Side-chain recognition between a nanobody and a DUF6894 protein

The target was a DUF6894 domain-containing protein from Alphaproteobacteria.

Target sequence: MAYTLMPLFFFNVFNDAVTMDDEGAELVDAQAARAHAVKNARSLAAECVLHGYFIASNRIEIEDENRVVVDTVRFDEAVDLRP

Starting nanobody, numbered sequentially along the chain: QVQLVESGGGLVQAGDSLRLSCAASGRINPLREMGWFRQALGKEREFVAVILLFFGRTYYTDSVKGRFTISRDNAKNTVYLQMNSLKPEDTAVYYCARSRLFFLFFTDDEDDYGYWGQGTQVTVSS

The two are predicted to dock like this:
Amino acid sequence: MAYTLMPLFFFNVFNDAVTMDDEGAELVDAQAARAHAVKNARSLAAECVLHGYFIASNRIEIEDENRVVVDTVRFDEAVDLRP
Amino acid sequence: QVQLVESGGGLVQAGDSLRLSCAASGRINPLREMGWFRQALGKEREFVAVILLFFGRTYYTDSVKGRFTISRDNAKNTVYLQMNSLKPEDTAVYYCARSRLFFLFFTDDEDDYGYWGQGTQVTVSS
């Protein structure tokens, strides 16, 4: 079985503040990183809703090992808003 | 690498209190969660308590609710487990753990925890 190095991703949270991920985590690929960010964005959005608000433009930015933003998950992308 | 060092274990009588500490090497990462697991002799390691560091929200296994309180002190890079009304059934090695990935939701799955302390023994005699 071949050993495969997993790429490193950083997850920066943009809500009422900016929280930078100083550590990152290894995930199998960018699609796995996005799926993880969606789950976390939903959890953060749920906490906001418990306090009576939802900010559609809040987001999680995903950076690769070179600190280049490779994906962004907005709360209005993670949560399907319906009229 | 994150290093976690537990302290505060010991031998106590039923009904006593103990406070466990978990000191982290460096600043506590708010995009992770930290918690406590325990392993009694001859049993599987089990979830005890967790704090979601971003929110400060806490979760507990049913058998410790109302008796145990997890908390944090960011200035000291330390997470605590206050254990009140201890019972012989609480006897175990207690491990501090921190999630490997970015987690803003509760998980009691030890496979989601990538960093572990050495453990501290808590023994509660009747």
């Amino acid at each position: 079985m071949a050993y495969t190095l997993m790429p490193l991703f950083f997850f920066n949270v943009f809500n009422d503040a900016v929280t930078m991920d100083d550590e990152g985590a290894e995930l199998v690929d960018a699609q796995a990183a996005r799926a993880h960010a969606v789950k976390n964005a939903r959890s953060l959005a749920a906490e906001c809703v418990l306090h009576g608000y939802f900010i559609a433009s809040n987001r999680i930015e995903i950076e690769d090992e070179n600190r280049v933003v490779v994906d962004t998950v907005r709360f209005d992308e993670a949560v399907d808003l319906r009229p | 690498q994150v290093q976690l060092v537990e302290s505060g274990g010991g031998l106590v009588q039923a009904g006593d209190s103990l406070r466990l500490s978990c000191a982290a090497s460096g600043r506590i990462n708010p995009l992770r969660e930290m918690g406590w697991f325990r392993q009694a002799l001859g049993k599987e390691r089990e979830f005890v308590a967790v704090i979601l560091l971003f929110f400060g929200r806490t979760y507990y296994t049913d058998s410790v609710k109302g008796r145990f309180t997890i908390s944090r002190d960011n200035a000291k890079n330390t997470v605590y487990l206050q254990m009140n009304s201890l019972k012989p059934e609480d006897t175990a090695v207690y491990y501090c753990a921190r999630s490997r990935l970015f987690f803003l939701f509760f998980t009691d799955d030890e496979d989601d925890y990538g960093y572990w302390g050495q453990g501290t023994q808590v023994t509660v005699s009747s």

All structures and binding outcomes here were predictions drawn from modelled interfaces, and none was measured.

The first mutant, F102D, was predicted to bind less well than the starting nanobody. The binder's F102, in CDR3, had rested against target residues F11, V13, H36, N40 and I60. Aspartate formed hydrogen bonds to H36 and N40 but gave up that packing, while the binder's N29 switched its hydrogen bond from target E23 to D21. The new bonds probably could not repay the cost of placing a charge in a largely nonpolar pocket. The starting sequence remained the working design.

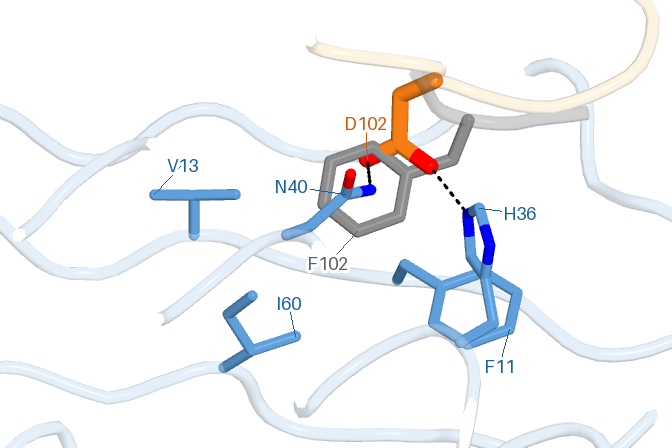
F102D beside target F11, V13, H36, N40 and I60, with the old side chain in gray, the new one in orange and target residues in blue. Dashes in these pictures mark polar contacts in a single prediction; a bond that most other predictions lack is treated as absent in the text.

Following R27F/F103Y, the target was expected to be bound more weakly than by the working design. The first mutation removed a CDR1 salt bridge to target D22, and the second added a hydroxyl to a CDR3 ring that lay against target H36. The mutant could not be placed reliably on the target, so neither change could be singled out, and both were dropped.

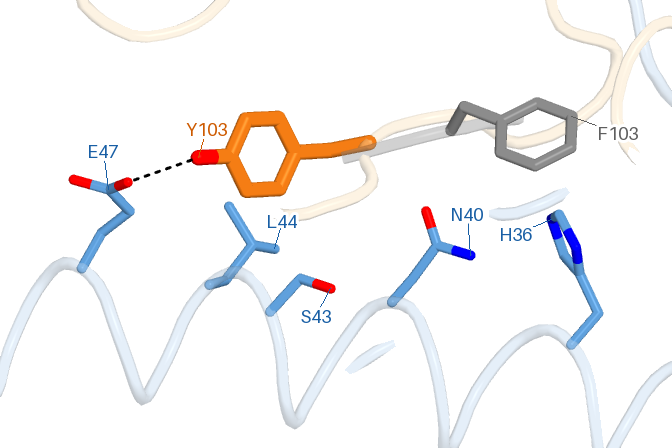
F103Y with target H36, N40, S43, L44 and E47.

Predicted binding after R32K/F54Y was weaker. In CDR1, arginine had paired with target D21 and hydrogen-bonded to the backbone of G24, whereas lysine paired with E23 instead. In CDR2, the new tyrosine bonded to target N15 and stayed against L44 but left T19. The binder's R100 and F103 also lost their contacts with target E26 and H36. Two conservative-looking substitutions had thus rearranged much of the interface, and neither was kept.

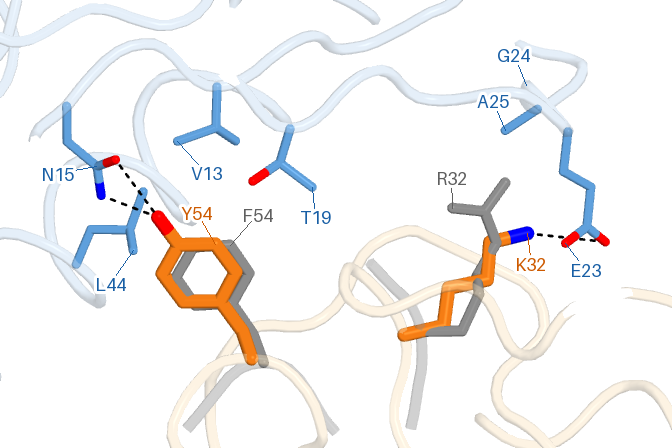
F54Y and R32K with target V13, N15, T19, E23, G24, A25 and L44.

The modelled interaction of the L31K/L101F mutant lost a great deal of strength against the working design. The binder's L31 had lain against target T19 and D21, and its L101 against L27 and H36. A charge at the first site or a bulkier ring at the second might have been disruptive, but no dependable pose emerged to distinguish them. Both leucines stayed.

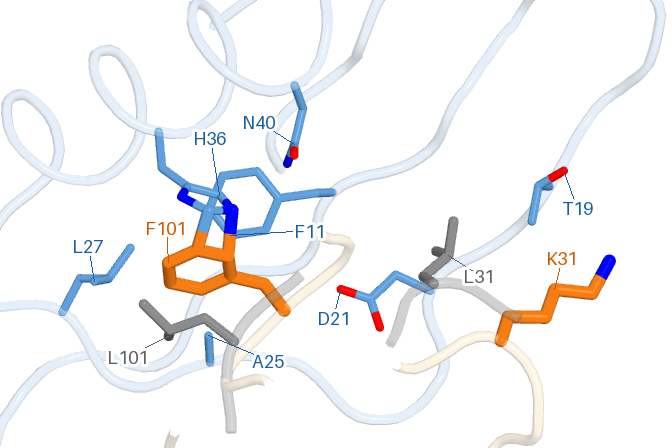
L101F and L31K with target F11, T19, D21, A25, L27, H36 and N40.

The L52I mutant, set against the working design, was a stronger predicted binder. Neither leucine nor isoleucine at this CDR2 position touched the target consistently, so the contacts did not explain the gain. A β-branched side chain may have supported the local backbone better. L52I was carried into the working design.

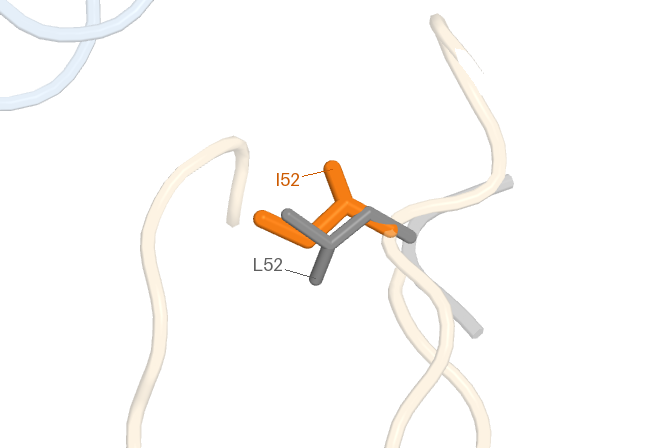
L52I, with no target residue near enough to be drawn.

The computed outcome of R32M/R57W/F102H was a large loss of binding. The binder's R32 had by then formed salt bridges with target D21 and E23, and its R57 with E47. The mutant removed both positive charges and put a more polar ring into the pocket by target F11 and V13. Any of these changes could have contributed, and the bound arrangement was too uncertain to interpret. The working design was unchanged.

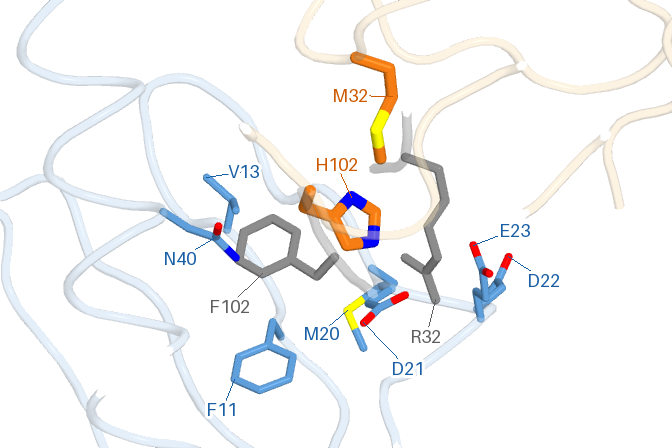
F102H and R32M with target F11, V13, M20, D21, D22, E23 and N40.

The next mutant, N29S/R32K, was predicted to bind less well. The binder's N29 had hydrogen-bonded to target E23, but the shorter serine only grazed D22 and E23. Lysine scarcely reached E23 and replaced none of arginine's bonds, and the binder's F105 came away from target H36. Retaining a positive charge was apparently not enough to hold the acidic loop, although serine may have shared the blame. Neither mutation was adopted.

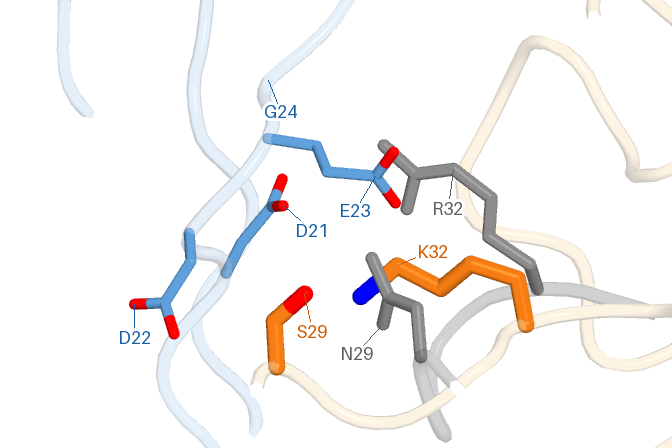
R32K and N29S with target D21, D22, E23 and G24.

Following F54S/R100H, the target was expected to be bound far more weakly. The binder's F54 had covered target V13, T19 and L44, while its R100 only brushed A25 and E26. Shrinking the ring to serine seemed the likelier cause, but this double mutant gave no trustworthy pose to support that inference. It was set aside.

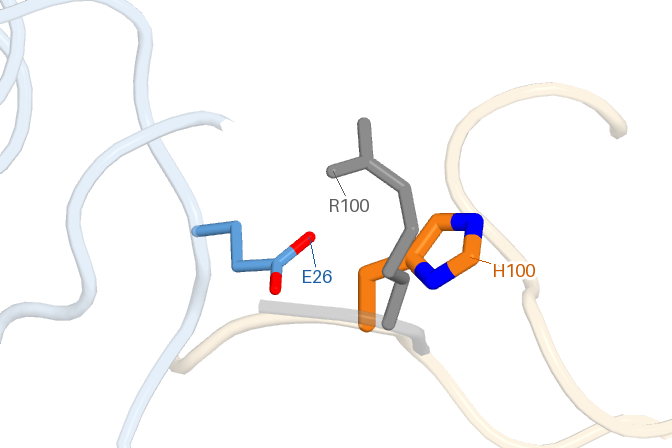
R100H near target E26, with the mutant laid onto the earlier design's pose.

Predicted binding after R32Y/F103L was much stronger. Tyrosine gave up arginine's salt bridges, yet it both packed against and hydrogen-bonded to target D21 and kept the bond to the G24 backbone. Leucine at 103 made only light contact with target H36 and N40. The binder's N29 moved from target E23 to D22 and the M20 backbone, its L31 reached V13, and its F102 lost some contact with H36 and N40. A better fit of CDR1 to the acidic loop was a plausible explanation, although the mutations were not tested separately. Both entered the working design.

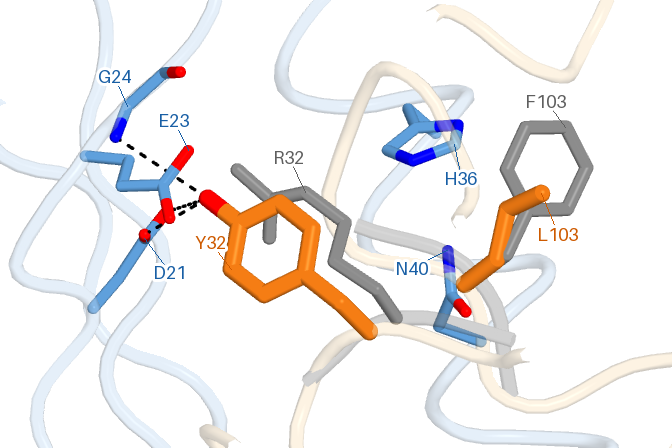
R32Y and F103L with target D21, E23, G24, H36 and N40.

The modelled interaction of the N29S/Y32K/E33Q mutant lost much of the working design's strength. Serine lacked asparagine's bonds to target M20 and D22, and lysine traded tyrosine's contacts with D21 and G24 for a salt bridge to E23. Binder position 33 had no persistent partner before or after, and the binder's L31 left target V13. Charge pairing again seemed a poor substitute for a close fit to this loop. All three mutations were discarded.

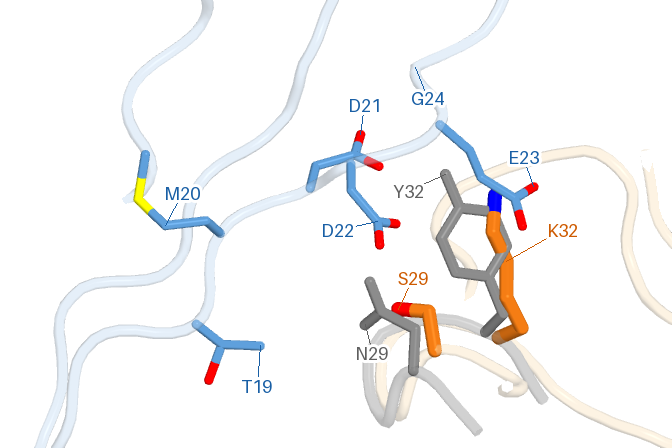
Y32K and N29S with target T19, M20, D21, D22, E23 and G24.

The L103R mutant, set against the working design, was a roughly equivalent predicted binder. Leucine had only skimmed target H36 and N40, and arginine likewise skimmed N40. Tolerance of such different side chains suggested that this binder position lay at the edge of the interface, and that the earlier gain owed little to any contact made by leucine. The working design kept L103.

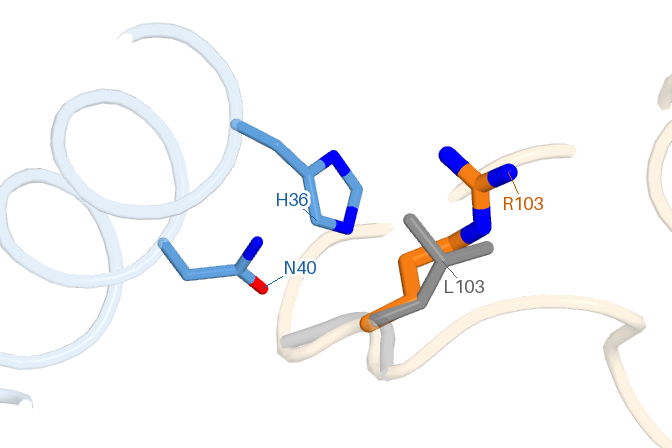
L103R with target H36 and N40.

The computed outcome of L31F/F102I was a loss of binding. Phenylalanine at 31 kept target V13 and T19 but not D21, while isoleucine at 102 kept F11 and N40 but not V13 or I60. The binder's N29 lost its hydrogen bonds and its Y32 stopped packing on target D21. New contacts from binder F55 to target S43 and from binder R100 to the E26 backbone evidently did not compensate. The larger residue at 31 may have unsettled CDR1, though its effect was not isolated. The pair was not retained.

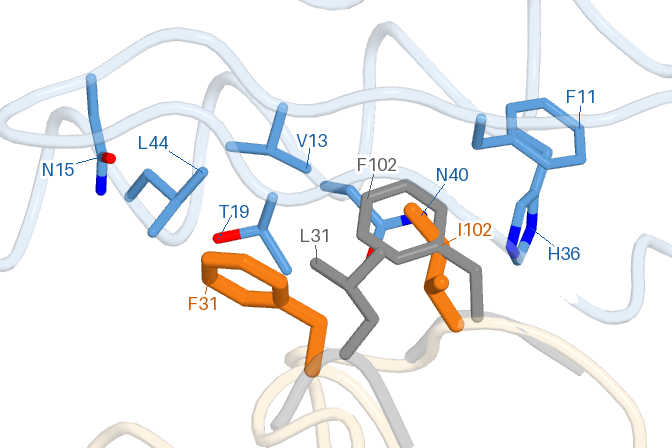
F102I and L31F with target F11, V13, N15, T19, H36, N40 and L44.

The triple mutant L31Q/F55Y/Y115N was predicted to bind far less well. Glutamine bonded to the backbone of target F11 but left V13, and tyrosine at 55 added a bond to target S43 while staying against L44 and E47. Asparagine at 115, in CDR3, lost a marginal contact with target E23. Meanwhile the binder's Y32 and N29 turned toward E23, abandoning target D21 and the M20 backbone, respectively. The added hydrogen bonds may have been outweighed by this disturbance of CDR1. The working design stood.

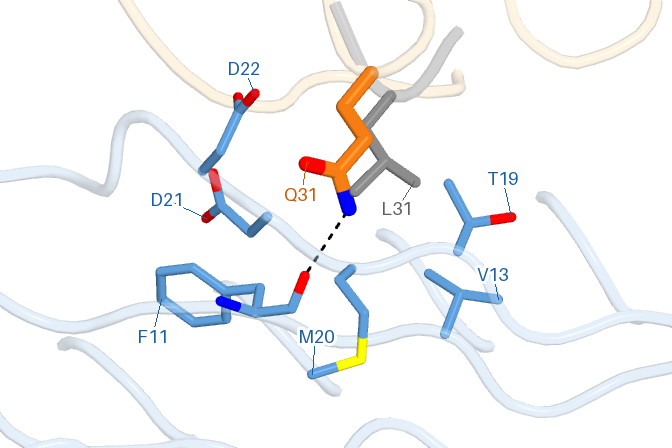
L31Q with target F11, V13, T19, M20, D21 and D22.

Following F102T/L103W/F105M, the target was expected to be bound more weakly. Threonine hydrogen-bonded to target H36 and N40 and touched F11 and D21, but no longer reached V13 or I60. Tryptophan settled against H36, while methionine kept only K39 of the H36, K39 and N40 surface that the binder's F105 had covered. The result echoed F102D in exchanging nonpolar contact for polar bonds, although the loss at 105 could also have mattered. None of these mutations was kept.

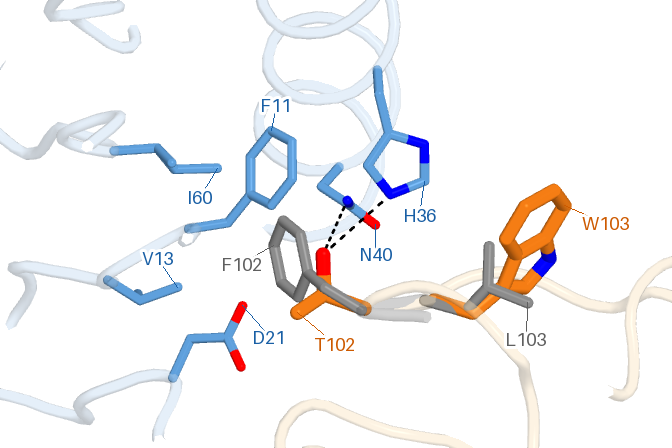
F102T and L103W with target F11, V13, D21, H36, N40 and I60.

Predicted binding after F54Y, now made alone, was weaker. The added hydroxyl bonded to target N15, and the ring stayed against T19 and L44 but lost V13. A hydroxyl must shed water to enter an interface, and here its bond probably failed to cover that cost and the lost packing. This mutation could therefore have contributed to the decline of R32K/F54Y. Phenylalanine was retained.

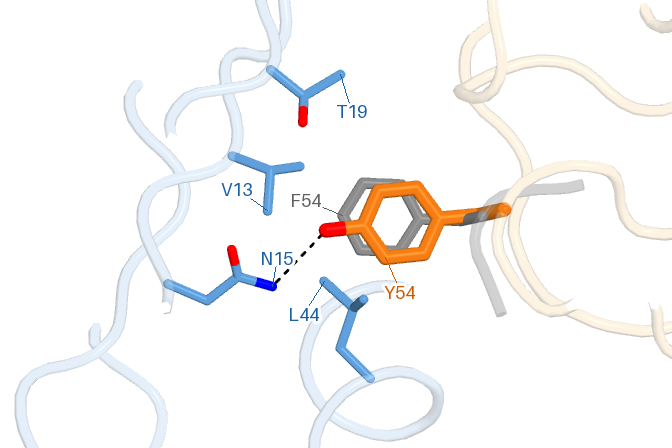
F54Y with target V13, N15, T19 and L44.

The modelled interaction of the Y32L/F54I/F55L mutant lost considerable strength. Leucine at 32 could not supply tyrosine's side-chain hydrogen bonding to the acidic loop, and the CDR2 mutations removed the rings covering target V13, T19, L44 and E47. Hydrophobicity alone did not appear to suffice, but the pose was too poorly defined to show which ring mattered most. All three aromatic residues stayed.

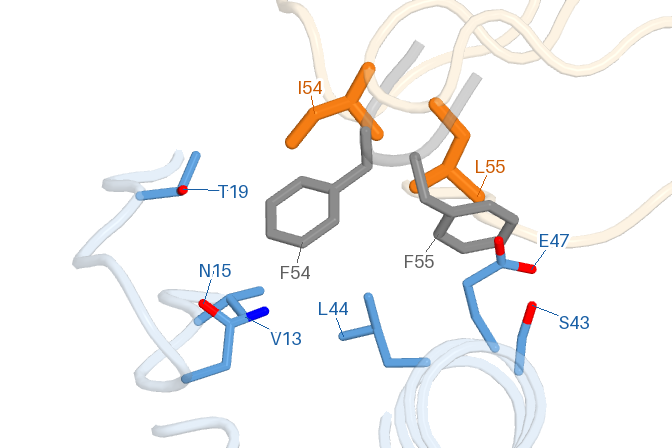
F54I and F55L with target V13, N15, T19, S43, L44 and E47.

The L31E/L103A mutant, set against the working design, was a much weaker predicted binder. Glutamate kept target V13 and bonded to N15 and T19, while alanine only grazed N40. The binder shifted on the target, bringing its F55 to target H51 and its F105 to S43, but separating its N29 from D22 and its Y32 from D21. Since position 103 had tolerated arginine, a negative charge beside the target's acidic loop was the likelier cause. The mutant was dropped.

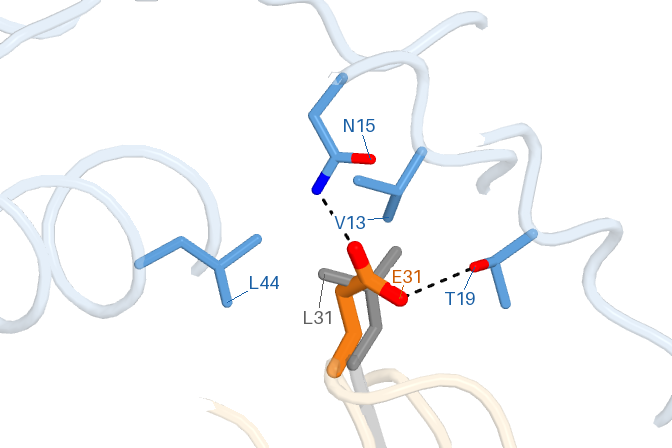
L31E with target V13, N15, T19 and L44, with the old binder laid onto the new pose.

The computed outcome of F102L/Y115I was no real change in binding. Leucine kept the packing on target F11 and N40 and the backbone bond to H36, though it lost V13 and I60. Isoleucine at 115, like tyrosine, hardly touched target E23. The pocket thus seemed to accept a nonaromatic hydrophobe. Isoleucine at 102 had made the same contacts, so the decline of L31F/F102I may have come from position 31 or from isoleucine's branching. The working design remained as it was.

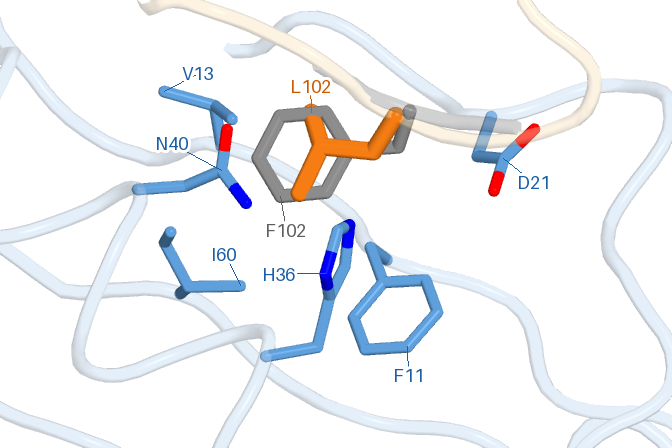
F102L with target F11, V13, D21, H36, N40 and I60.

The P30S/L31G/L104F mutant was predicted to bind better. Serine and glycine left only faint contact with target T19, where proline and leucine had both packed. In CDR3, phenylalanine at 104 spanned target V13, N40 and L44, keeping the backbone bond to N40 but not that to S43. The binder's F102 extended to target T19 and M20 and its R100 bonded to the E26 backbone, while its N29 released D22 and its Y32 released D21. Trimming CDR1 may have made room for CDR3 to cover the same surface, although no mutation was tested alone. All three were carried forward.

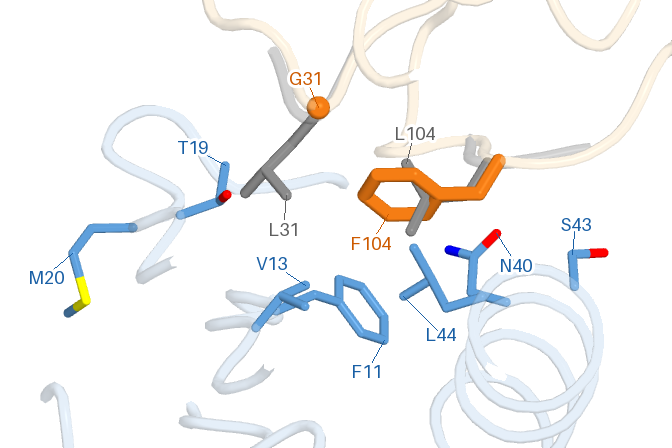
L104F and L31G with target F11, V13, T19, M20, N40, S43 and L44.

This last working design was the best overall. It carried P30S/L31G/R32Y/L52I/F103L/L104F, had a confidently modelled interface and was predicted to bind far better than the starting nanobody.

Final sequence: QVQLVESGGGLVQAGDSLRLSCAASGRINSGYEMGWFRQALGKEREFVAVIILFFGRTYYTDSVKGRFTISRDNAKNTVYLQMNSLKPEDTAVYYCARSRLFLFFFTDDEDDYGYWGQGTQVTVSS

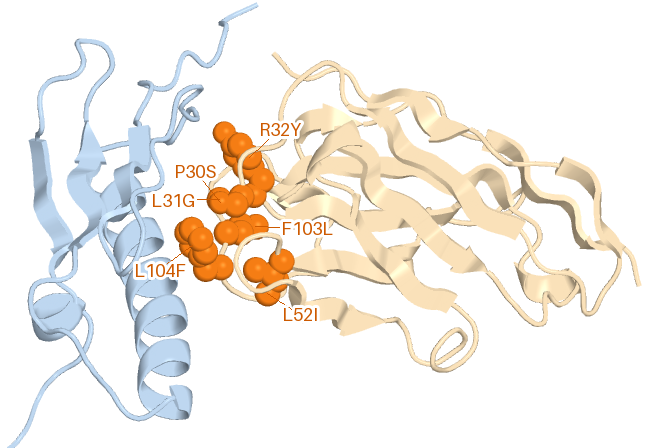
The whole final complex, with the target in pale blue, the binder in pale orange and the side chains that differ from the start as orange spheres.

For this target, the predictions favored a hydrophobic CDR3 covering the strand residues F11 and V13 and the helix face from H36 to L44. Binder position 102 called for a sizeable nonpolar side chain, phenylalanine or perhaps leucine, and the best design paired it with F104, both making backbone hydrogen bonds to the helix. The binder's L101 covered target A25, L27 and H36, its F105 covered K39 and S43, and its CDR2 rings F54 and F55 met L44. Around this core lay salt bridges from binder R57 to target E47 and binder R98 to target E23, with hydrogen bonds from binder N29 and R100 to the target's loop backbone.

The favored designs also had isoleucine at binder position 52 and tyrosine at 32, although the former never touched the target steadily and the latter's D21 contacts did not persist. Positions 103 and 115 appeared permissive. The predictions disfavored aspartate at 102 and tyrosine at 54 and, on the less direct evidence of combined mutations, lysine at 32 and charged, polar or bulkier replacements for leucine at 31. Extra hydrogen bonds repeatedly failed to improve predicted binding when they came at the expense of nonpolar packing.